Substitutions in a minibinder directed at antibiotic biosynthesis monooxygenase

Target, a bacterial antibiotic biosynthesis monooxygenase: MIWRRRKEMVAVVAKIRVQEGKMEEALKSMRAFLPHVAQEEGTLLYTVNRDPSDPNLMVVIERYRDHAAFQAHASSPQMAEFFGKAQSFIAAPPELMLLEEIASA

Starting binder, 73 residues: GREEIRAELEELERQLPGVGPQARRIKDFFIGDDDDDGDEEENRRIIKFIKMLVDVSLNYIPRKLKKIIKKLQ

Predicted structure:
């Protein structure tokens, strides 16, 4: 039986609203997570960004080789550790946009 | 004041409705409704992530509610 897998790239925009005065704590937690992300073979882009007009909003822009690559990233023990720390600095539930990449340059 | 607390409760109520719909959107993106689309290990991984996301979202709510209760005292 032939098995078909999703092979399309996944783009993600993650919005993390940070409590007033806790952006340094949030960045520290992200910096502890980033070395693991750097080792992930299927994670093609992972940037942590701040909106200059909304300084408590952290935006993560991500690209993954395929669905399985995102699933591996998302289910990692290091992701669980980050979520455990995030409880102390988020001001709202995290919001995610999950996108199939249609075209790129 | 009482107006500030009421505003905080209203904002919290607006945030709560988004947790379930977001979890469903993530499930549909990767798993969908088609029983033939799933690799069981891949499905397990995304369900694990969804559970973590929901947990952090719901744990935020108890912490926020605790702060509101303290202001009422």
């Amino acid at each position: 039986m032939i098995w078909r897998r999703r092979k399309e790239m996944v783009a993600v925009v993650a919005k993390i609203r940070v409590q007033e005065g806790k952006m340094e704590e949030a960045l520290k937690s992200m910096r502890a997570f980033l070395p693991h992300v750097a080792q992930e073979e299927g994670t093609l882009l992972y940037t942590v960004n701040r909106d200059p007009s909304d300084p408590n909003l952290m935006v993560v822009i991500e690209r993954y080789r395929d669905h399985a690559a995102f699933q591996a990233h998302a289910s990692s023990p290091q992701m669980a550790e980050f979520f455990g720390k995030a409880q102390s600095f988020i001001a709202a539930p995290p919001e995610l946009m999950l996108l199939e990449e249609i075209a790129s340059a | 004041g009482r107006e500030e607390i009421r505003a905080e409760l209203e904002e919290l109520e607006r945030q709560l409705p988004g947790v379930g719909p977001q979890a469903r959107r993530i499930k549909d993106f990767f798993i969908g409704d088609d029983d033939d689309d799933g690799d069981e290990e891949e499905n397990r991984r995304i369900i694990k992530f969804i559970k973590m996301l929901v947990d952090v979202s719901l744990n935020y709510i108890p912490r926020k509610l605790k702060k509101i209760i303290k202001k009422l005292q």

The site combines a helical stretch of the target (including His67, Phe70, Gln71, Ser75, Phe83 and Gln87), a loop from Ile90 to Pro94, and a strand bearing Leu96 and Leu98. Binder helix 1 lies mainly against the strand, while helix 2 covers the helical stretch and the loop. All structures and binding effects described here are computed, and none has been measured.

Each mutant is made from, and compared with, the incumbent, meaning the best design so far. Substituted residues always belong to the binder, and target residues are identified as such.

(1) Tyrosine is placed at both Asp37, a loop residue with no steady target contact, and Arg45, which rests against target Gln71 and Ser75 from helix 2. In this binder, the pair is predicted to reduce binding greatly, and the starting design remains the incumbent. The mutant cannot be placed reliably on the target, so its contacts offer no explanation. Trading charged side chains for bulky rings may disturb the loop, the interface or both.

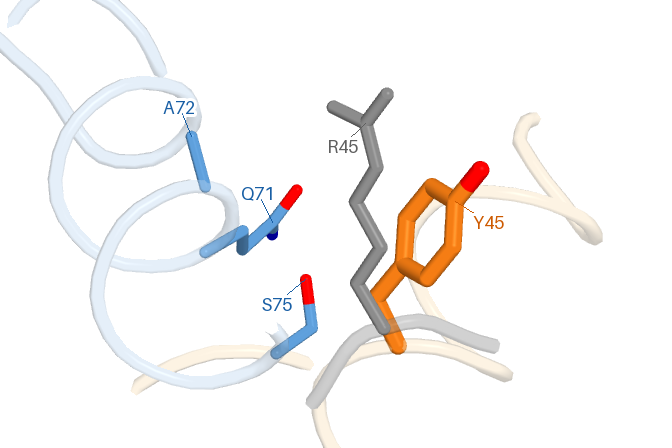
Tyrosine in place of Arg45 beside target Gln71, Ala72 and Ser75, with the old side chain gray, the new one orange and target residues blue. These views use one predicted model apiece and draw its polar contacts as dashes; the text goes by what most predictions agree on, which may be fewer bonds.

(2) Alanine replaces Leu16, a helix 1 residue that makes no lasting contact with the target. The mutant is expected to bind on par with the incumbent and is not kept. Ala16 grazes target Pro93 and binder Val56 reaches target Ala86, but binder Gln15 leaves the target loop and binder Tyr60 loses its hydrogen bond there. These small changes may offset one another.

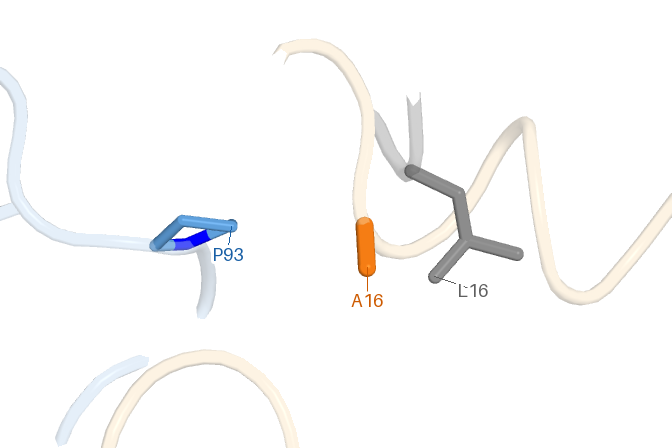
Alanine in place of Leu16, with target Pro93.

(3) This mutant has arginine in place of Pro21 and tyrosine in place of Lys27, both helix 1 positions without steady target contact. With these swapped in, the design ends up a stronger predicted binder and becomes the incumbent. Neither new side chain engages the target. Elsewhere, hydrogen bonds form from the binder's Phe30 backbone to target Arg6, from binder Asn59 to target Gln87, and from binder Tyr60 to the target's Ile90 backbone, although binder Gln15 and Lys48 lose packing. Proline lacks the amide hydrogen that helices use for bonding, so its removal may steady helix 1, but a contribution from Tyr27 cannot be excluded.

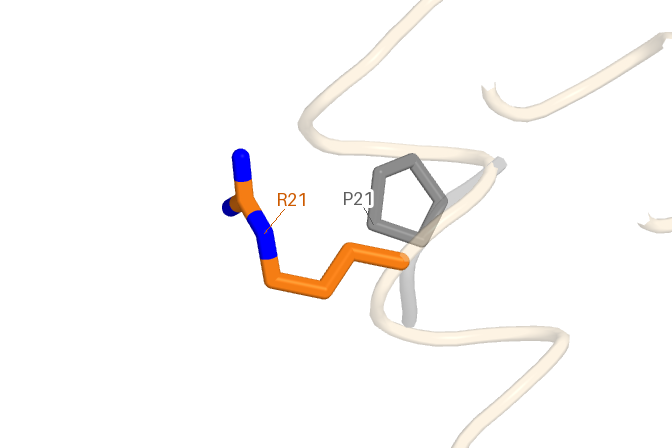
Arginine in place of Pro21, with no target residue near enough to draw.

(4) Glutamate replaces Asp36, a loop residue with no regular target partner, and lysine replaces Arg45, which lies against target Gln71 and Ser75. The change is computed to be neutral for binding, and the incumbent stays. Lys45 touches the same residues and Glu36 remains unengaged, as might be expected of substitutions that preserve charge.

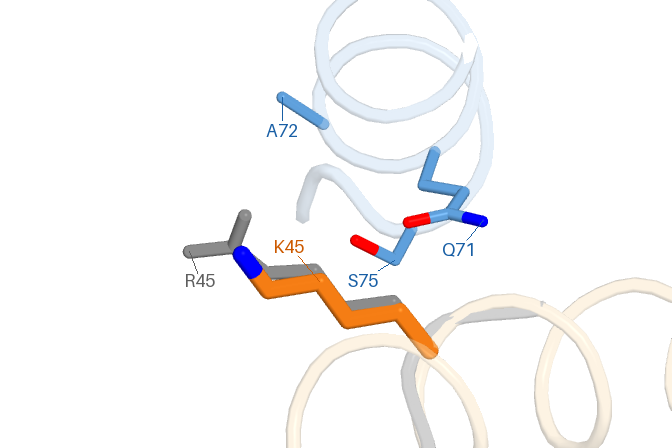
Lysine in place of Arg45, with target Gln71, Ala72 and Ser75.

(5) Isoleucine replaces Pro17, which has no steady contact from helix 1, and aspartate replaces Glu42 of helix 2, which touches target Gln71 and forms a salt bridge with target Arg6. Applied to this binder, the pair is predicted to benefit binding, and both are carried forward. Asp42 still meets target Gln71 but loses the salt bridge. Ile17 stays off the target, yet nearby binder Gln15 and Val19 now meet target Pro93, and binder Gln22 meets target Glu95. Contacts with target Ile90 and Glu100 are lost. Removing another proline may seat helix 1 better, although this mutant does not separate the substitutions.

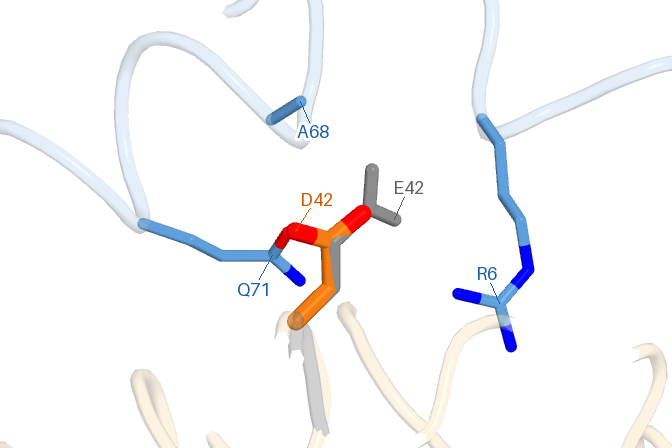
Aspartate in place of Glu42, with target Arg6, Ala68 and Gln71.

(6) Lysine replaces Pro62, a helix 2 residue with no persistent target contact. In this binder, the substitution greatly boosts predicted binding, and the mutant becomes the incumbent. Lys62 makes no steady contact either. However, binder Arg63 gains a hydrogen bond to target Gln87 as binder Asn59 loses its own, and binder Tyr60 and Phe29 regain packing against target Ile90 and Glu100, respectively. The benefit is probably indirect: without proline, helix 2 may hold the neighboring side chains in better position.

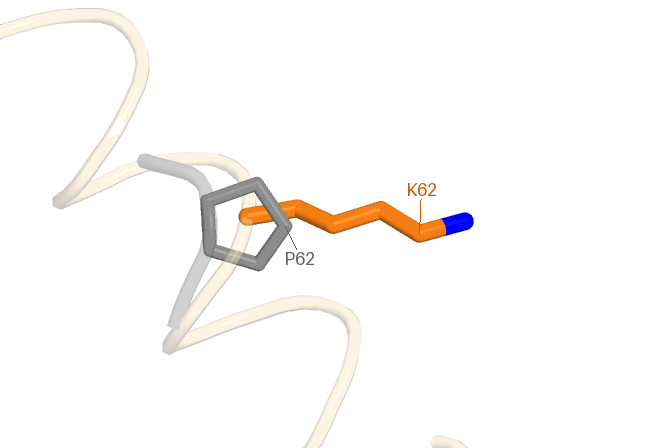
Lysine in place of Pro62, with no target residue near enough to draw.

(7) Isoleucine replaces the binder's own Arg6, which has no steady contact from helix 1, and glutamate replaces Asp42, which touches target Gln71. Predicted binding is about level with the incumbent, which is retained. Ile6 stays off the interface, while Glu42 restores the salt bridge to target Arg6. Such bridges often gain little where water competes for the charges, which may apply here.

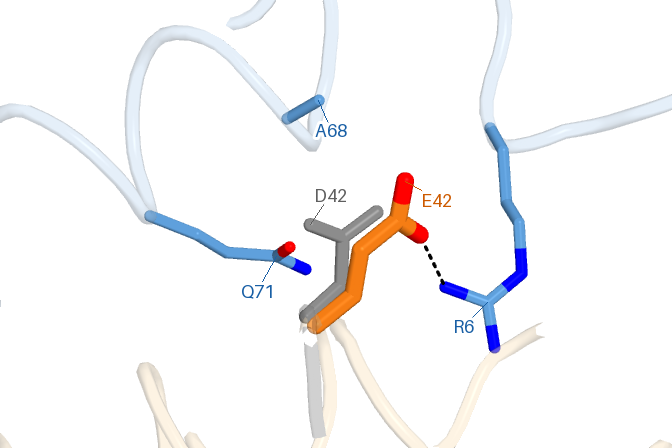
Glutamate in place of Asp42, with target Arg6, Ala68 and Gln71.

(8) This mutant has serine in place of Gly1, at the unengaged amino terminus, and lysine in place of Arg45, which contacts target Gln71 and Ser75. With both swapped in, the design is expected to bind much like the incumbent, and neither is kept. Ser1 finds no partner and Lys45 preserves the old contacts. Binder Leu53 loses touch with target Leu96, apparently at little cost.

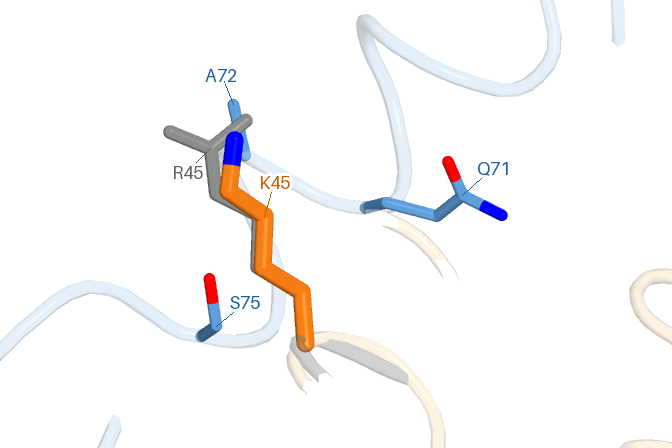
Lysine in place of Arg45, beside target Gln71, Ala72 and Ser75.

(9) Lysine replaces two helix 2 residues: Arg45, next to target Gln71 and Ser75, and Met52, which lies on target Ala80 and Phe83. The change is modelled as neutral for binding and is not adopted. Each lysine keeps its predecessor's partners, although binder Lys48 and Leu53 lose packing against target Ser75 and Leu96, respectively. The hydrocarbon stem of Lys52 can probably stand in for the similarly unbranched methionine.

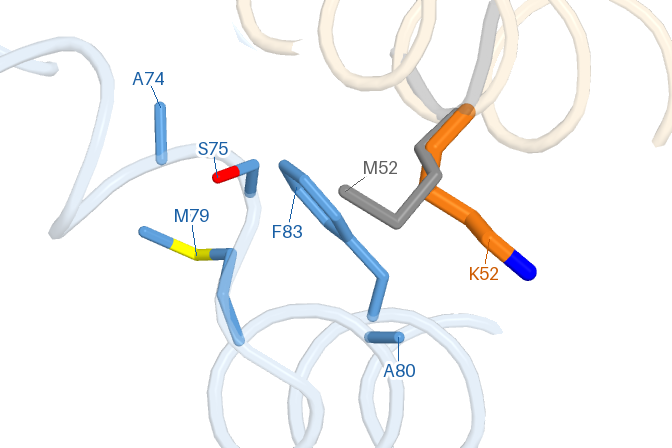
Lysine in place of Met52, with target residues including Met79, Ala80 and Phe83.

(10) In helix 2, glutamate replaces Asp55, which only brushes target Gln87, and leucine replaces Val56, which sits against target Gln87 and Pro94. Applied together, they are predicted to be neutral for binding, and the incumbent stands. Glu55 has no steady partner. Leu56 keeps the valine's contacts and extends to target Phe83, Ala86 and Ile90, while binder Leu53 parts from target Leu96. The larger side chain may redistribute packing without improving it.

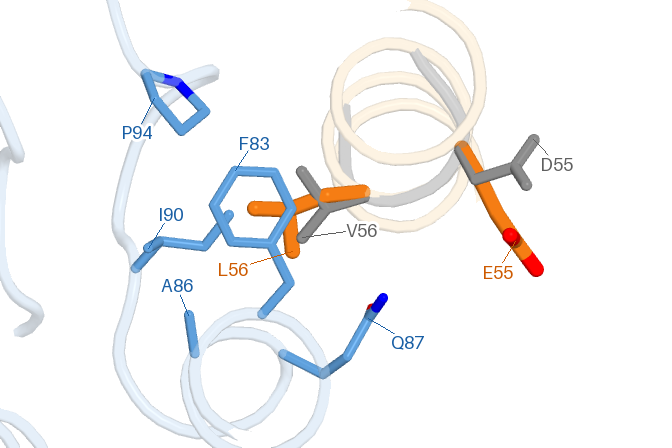
Leucine in place of Val56 and glutamate in place of Asp55, with target Phe83, Ala86, Gln87, Ile90 and Pro94.

(11) Methionine replaces Gln15, which meets target Pro93 from helix 1, and lysine replaces Arg63 of helix 2, which hydrogen-bonds to the backbone and side chain of target Gln87. In this binder, the pair does not appreciably alter predicted binding and is not kept. Met15 retains its contact, whereas Lys63 holds only the backbone bond and binder Leu53 loses target Leu96. Compensation may come from binder Asn59, now bonded to target Gln87, and binder Asp36, now bridged to target Arg6.

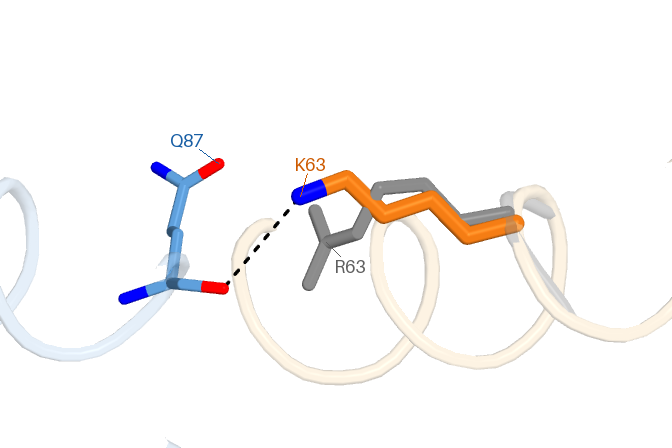
Lysine in place of Arg63, with target Gln87.

(12) Isoleucine replaces Val19, which touches target Pro93 from helix 1, and arginine replaces Lys48 of helix 2, which lies against target Ser75 and hydrogen-bonds to its backbone. Computed binding is on par with the incumbent, which stays. Ile19 keeps its partner, but Arg48 only skims the serine. Binder Met52 gains target Met79, and binder Leu53 loses target Leu96. The hydrogen bond from position 48 seems either dispensable or readily offset.

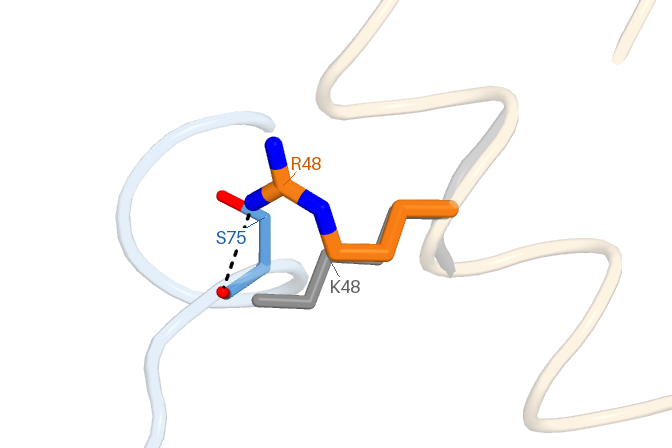
Arginine in place of Lys48, with target Ser75.

(13) The sole substitution is glutamate in place of Asp42, which rests on target Gln71. With it swapped in, the design is predicted to bind like the incumbent, so aspartate stays. The longer side chain keeps that contact and again bridges to target Arg6, without evident benefit. Because the two acids appear interchangeable here, the gain in mutant 5 probably comes from replacing Pro17.

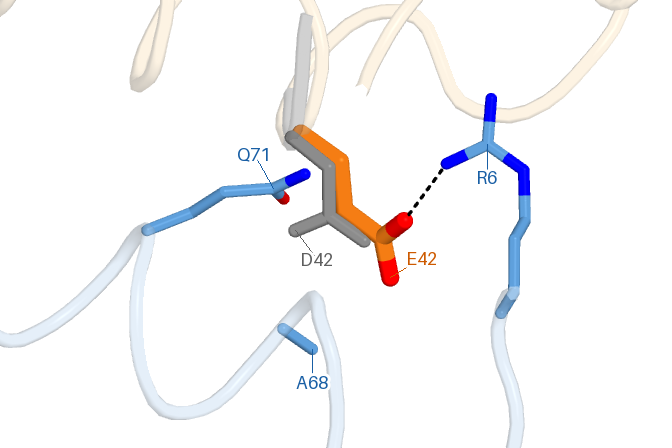
Glutamate in place of Asp42, beside target Arg6, Ala68 and Gln71.

(14) Phenylalanine replaces Met52, which contacts target Ala80 and Phe83, and proline replaces Val56, which contacts target Gln87 and Pro94. The change is predicted to hurt binding severely and is discarded. The binder shifts on the target: Phe52 lies against target Ser75 instead, while Pro56 meets target Phe83 and Pro94 and bonds through its backbone to target Gln87. Despite some new contacts elsewhere, binder Gln22 loses its hydrogen bond to target Pro94, and binder Phe30 leaves target Gln71. Proline plausibly distorts helix 2 within the interface, though the bulky ring at position 52 may also contribute.

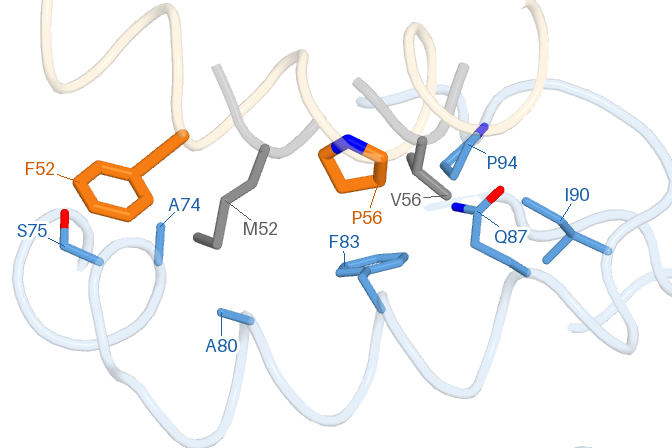
Proline in place of Val56 and phenylalanine in place of Met52, with target residues including Ser75, Ala80, Phe83, Gln87 and Pro94.

(15) Lysine alone is put in place of Arg45, the neighbor of target Gln71 and Ser75. Applied to this binder, it is predicted to be neutral for binding, and arginine is retained. The contacts are unchanged, suggesting that either long, positively charged side chain serves.

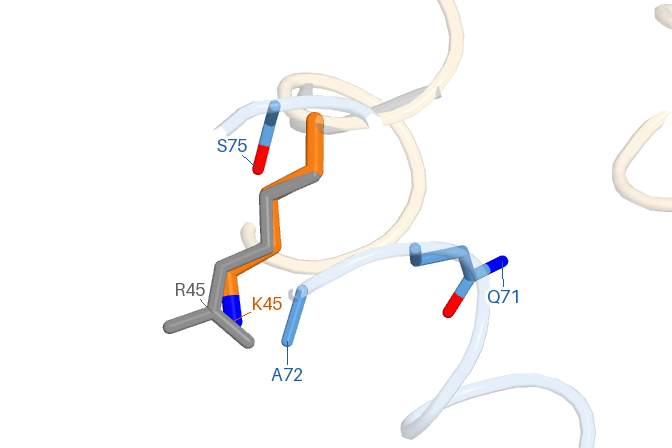
Lysine in place of Arg45, near target Gln71, Ala72 and Ser75.

(16) Lysine replaces Arg45, against target Gln71 and Ser75, and asparagine replaces Asp55, in marginal contact with target Gln87. In this binder, the pair leaves expected binding essentially unaltered and is not adopted. Both new residues reproduce the old contacts, so the negative charge at position 55 appears unimportant.

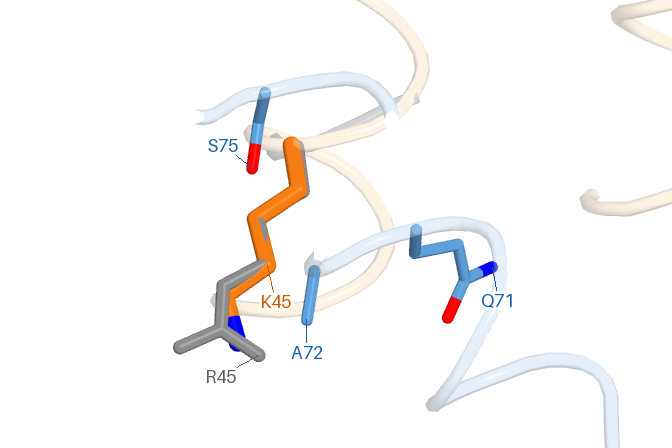
Lysine in place of Arg45, shown with target Gln71, Ala72 and Ser75.

The best design overall is mutant 6, which carries Ile17, Arg21, Tyr27, Asp42 and Lys62. It is predicted to bind far better than the starting design, and its interface is modelled with confidence.

Final binder: GREEIRAELEELERQLIGVGRQARRIYDFFIGDDDDDGDEEDNRRIIKFIKMLVDVSLNYIKRKLKKIIKKLQ

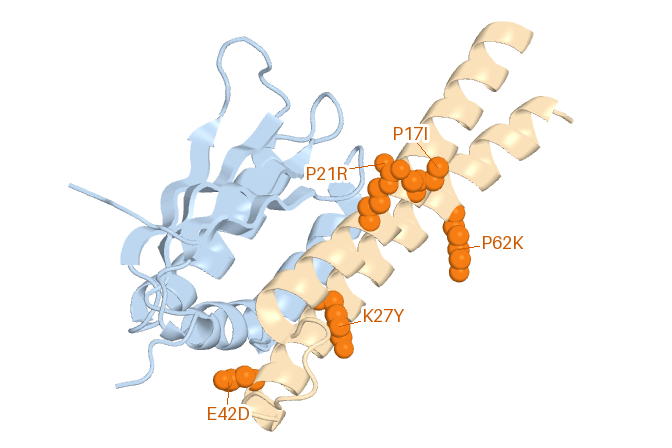
The whole final complex, with the target pale blue, the binder pale orange and side chains that differ from the start as orange spheres.

The predictions favor a binder that presents a nonpolar face on two helices. Binder Phe29 and Phe30 cover target His67 and Leu98, with binder Ile26 alongside. Binder Ile46, Phe49, Met52, Leu53 and Val56 line the patch around target Phe70, Phe83, Pro94 and Leu96, and binder Tyr60 lies along the target loop. Hydrogen-bonding side chains complete the interface, with binder Gln22 reaching the target backbone at Pro94 and Leu96, and binder Arg63 reaching target Gln87. The roles of Gln22, Ile26, Ile46, Leu53 and the aromatic residues in the binder are inferred from contacts alone, since none is varied.

Within the binder, the predictions accept either acid at position 42, arginine or lysine at 45, 48 and 63, a flexible methionine or lysine at 52, and valine or leucine at 56. They disfavor tyrosines at 37 and 45 together, and phenylalanine at 52 combined with proline at 56. Above all, they favor removing proline from the helices: every predicted gain includes such a substitution, at position 17, 21 or 62, none of which steadily touches the target.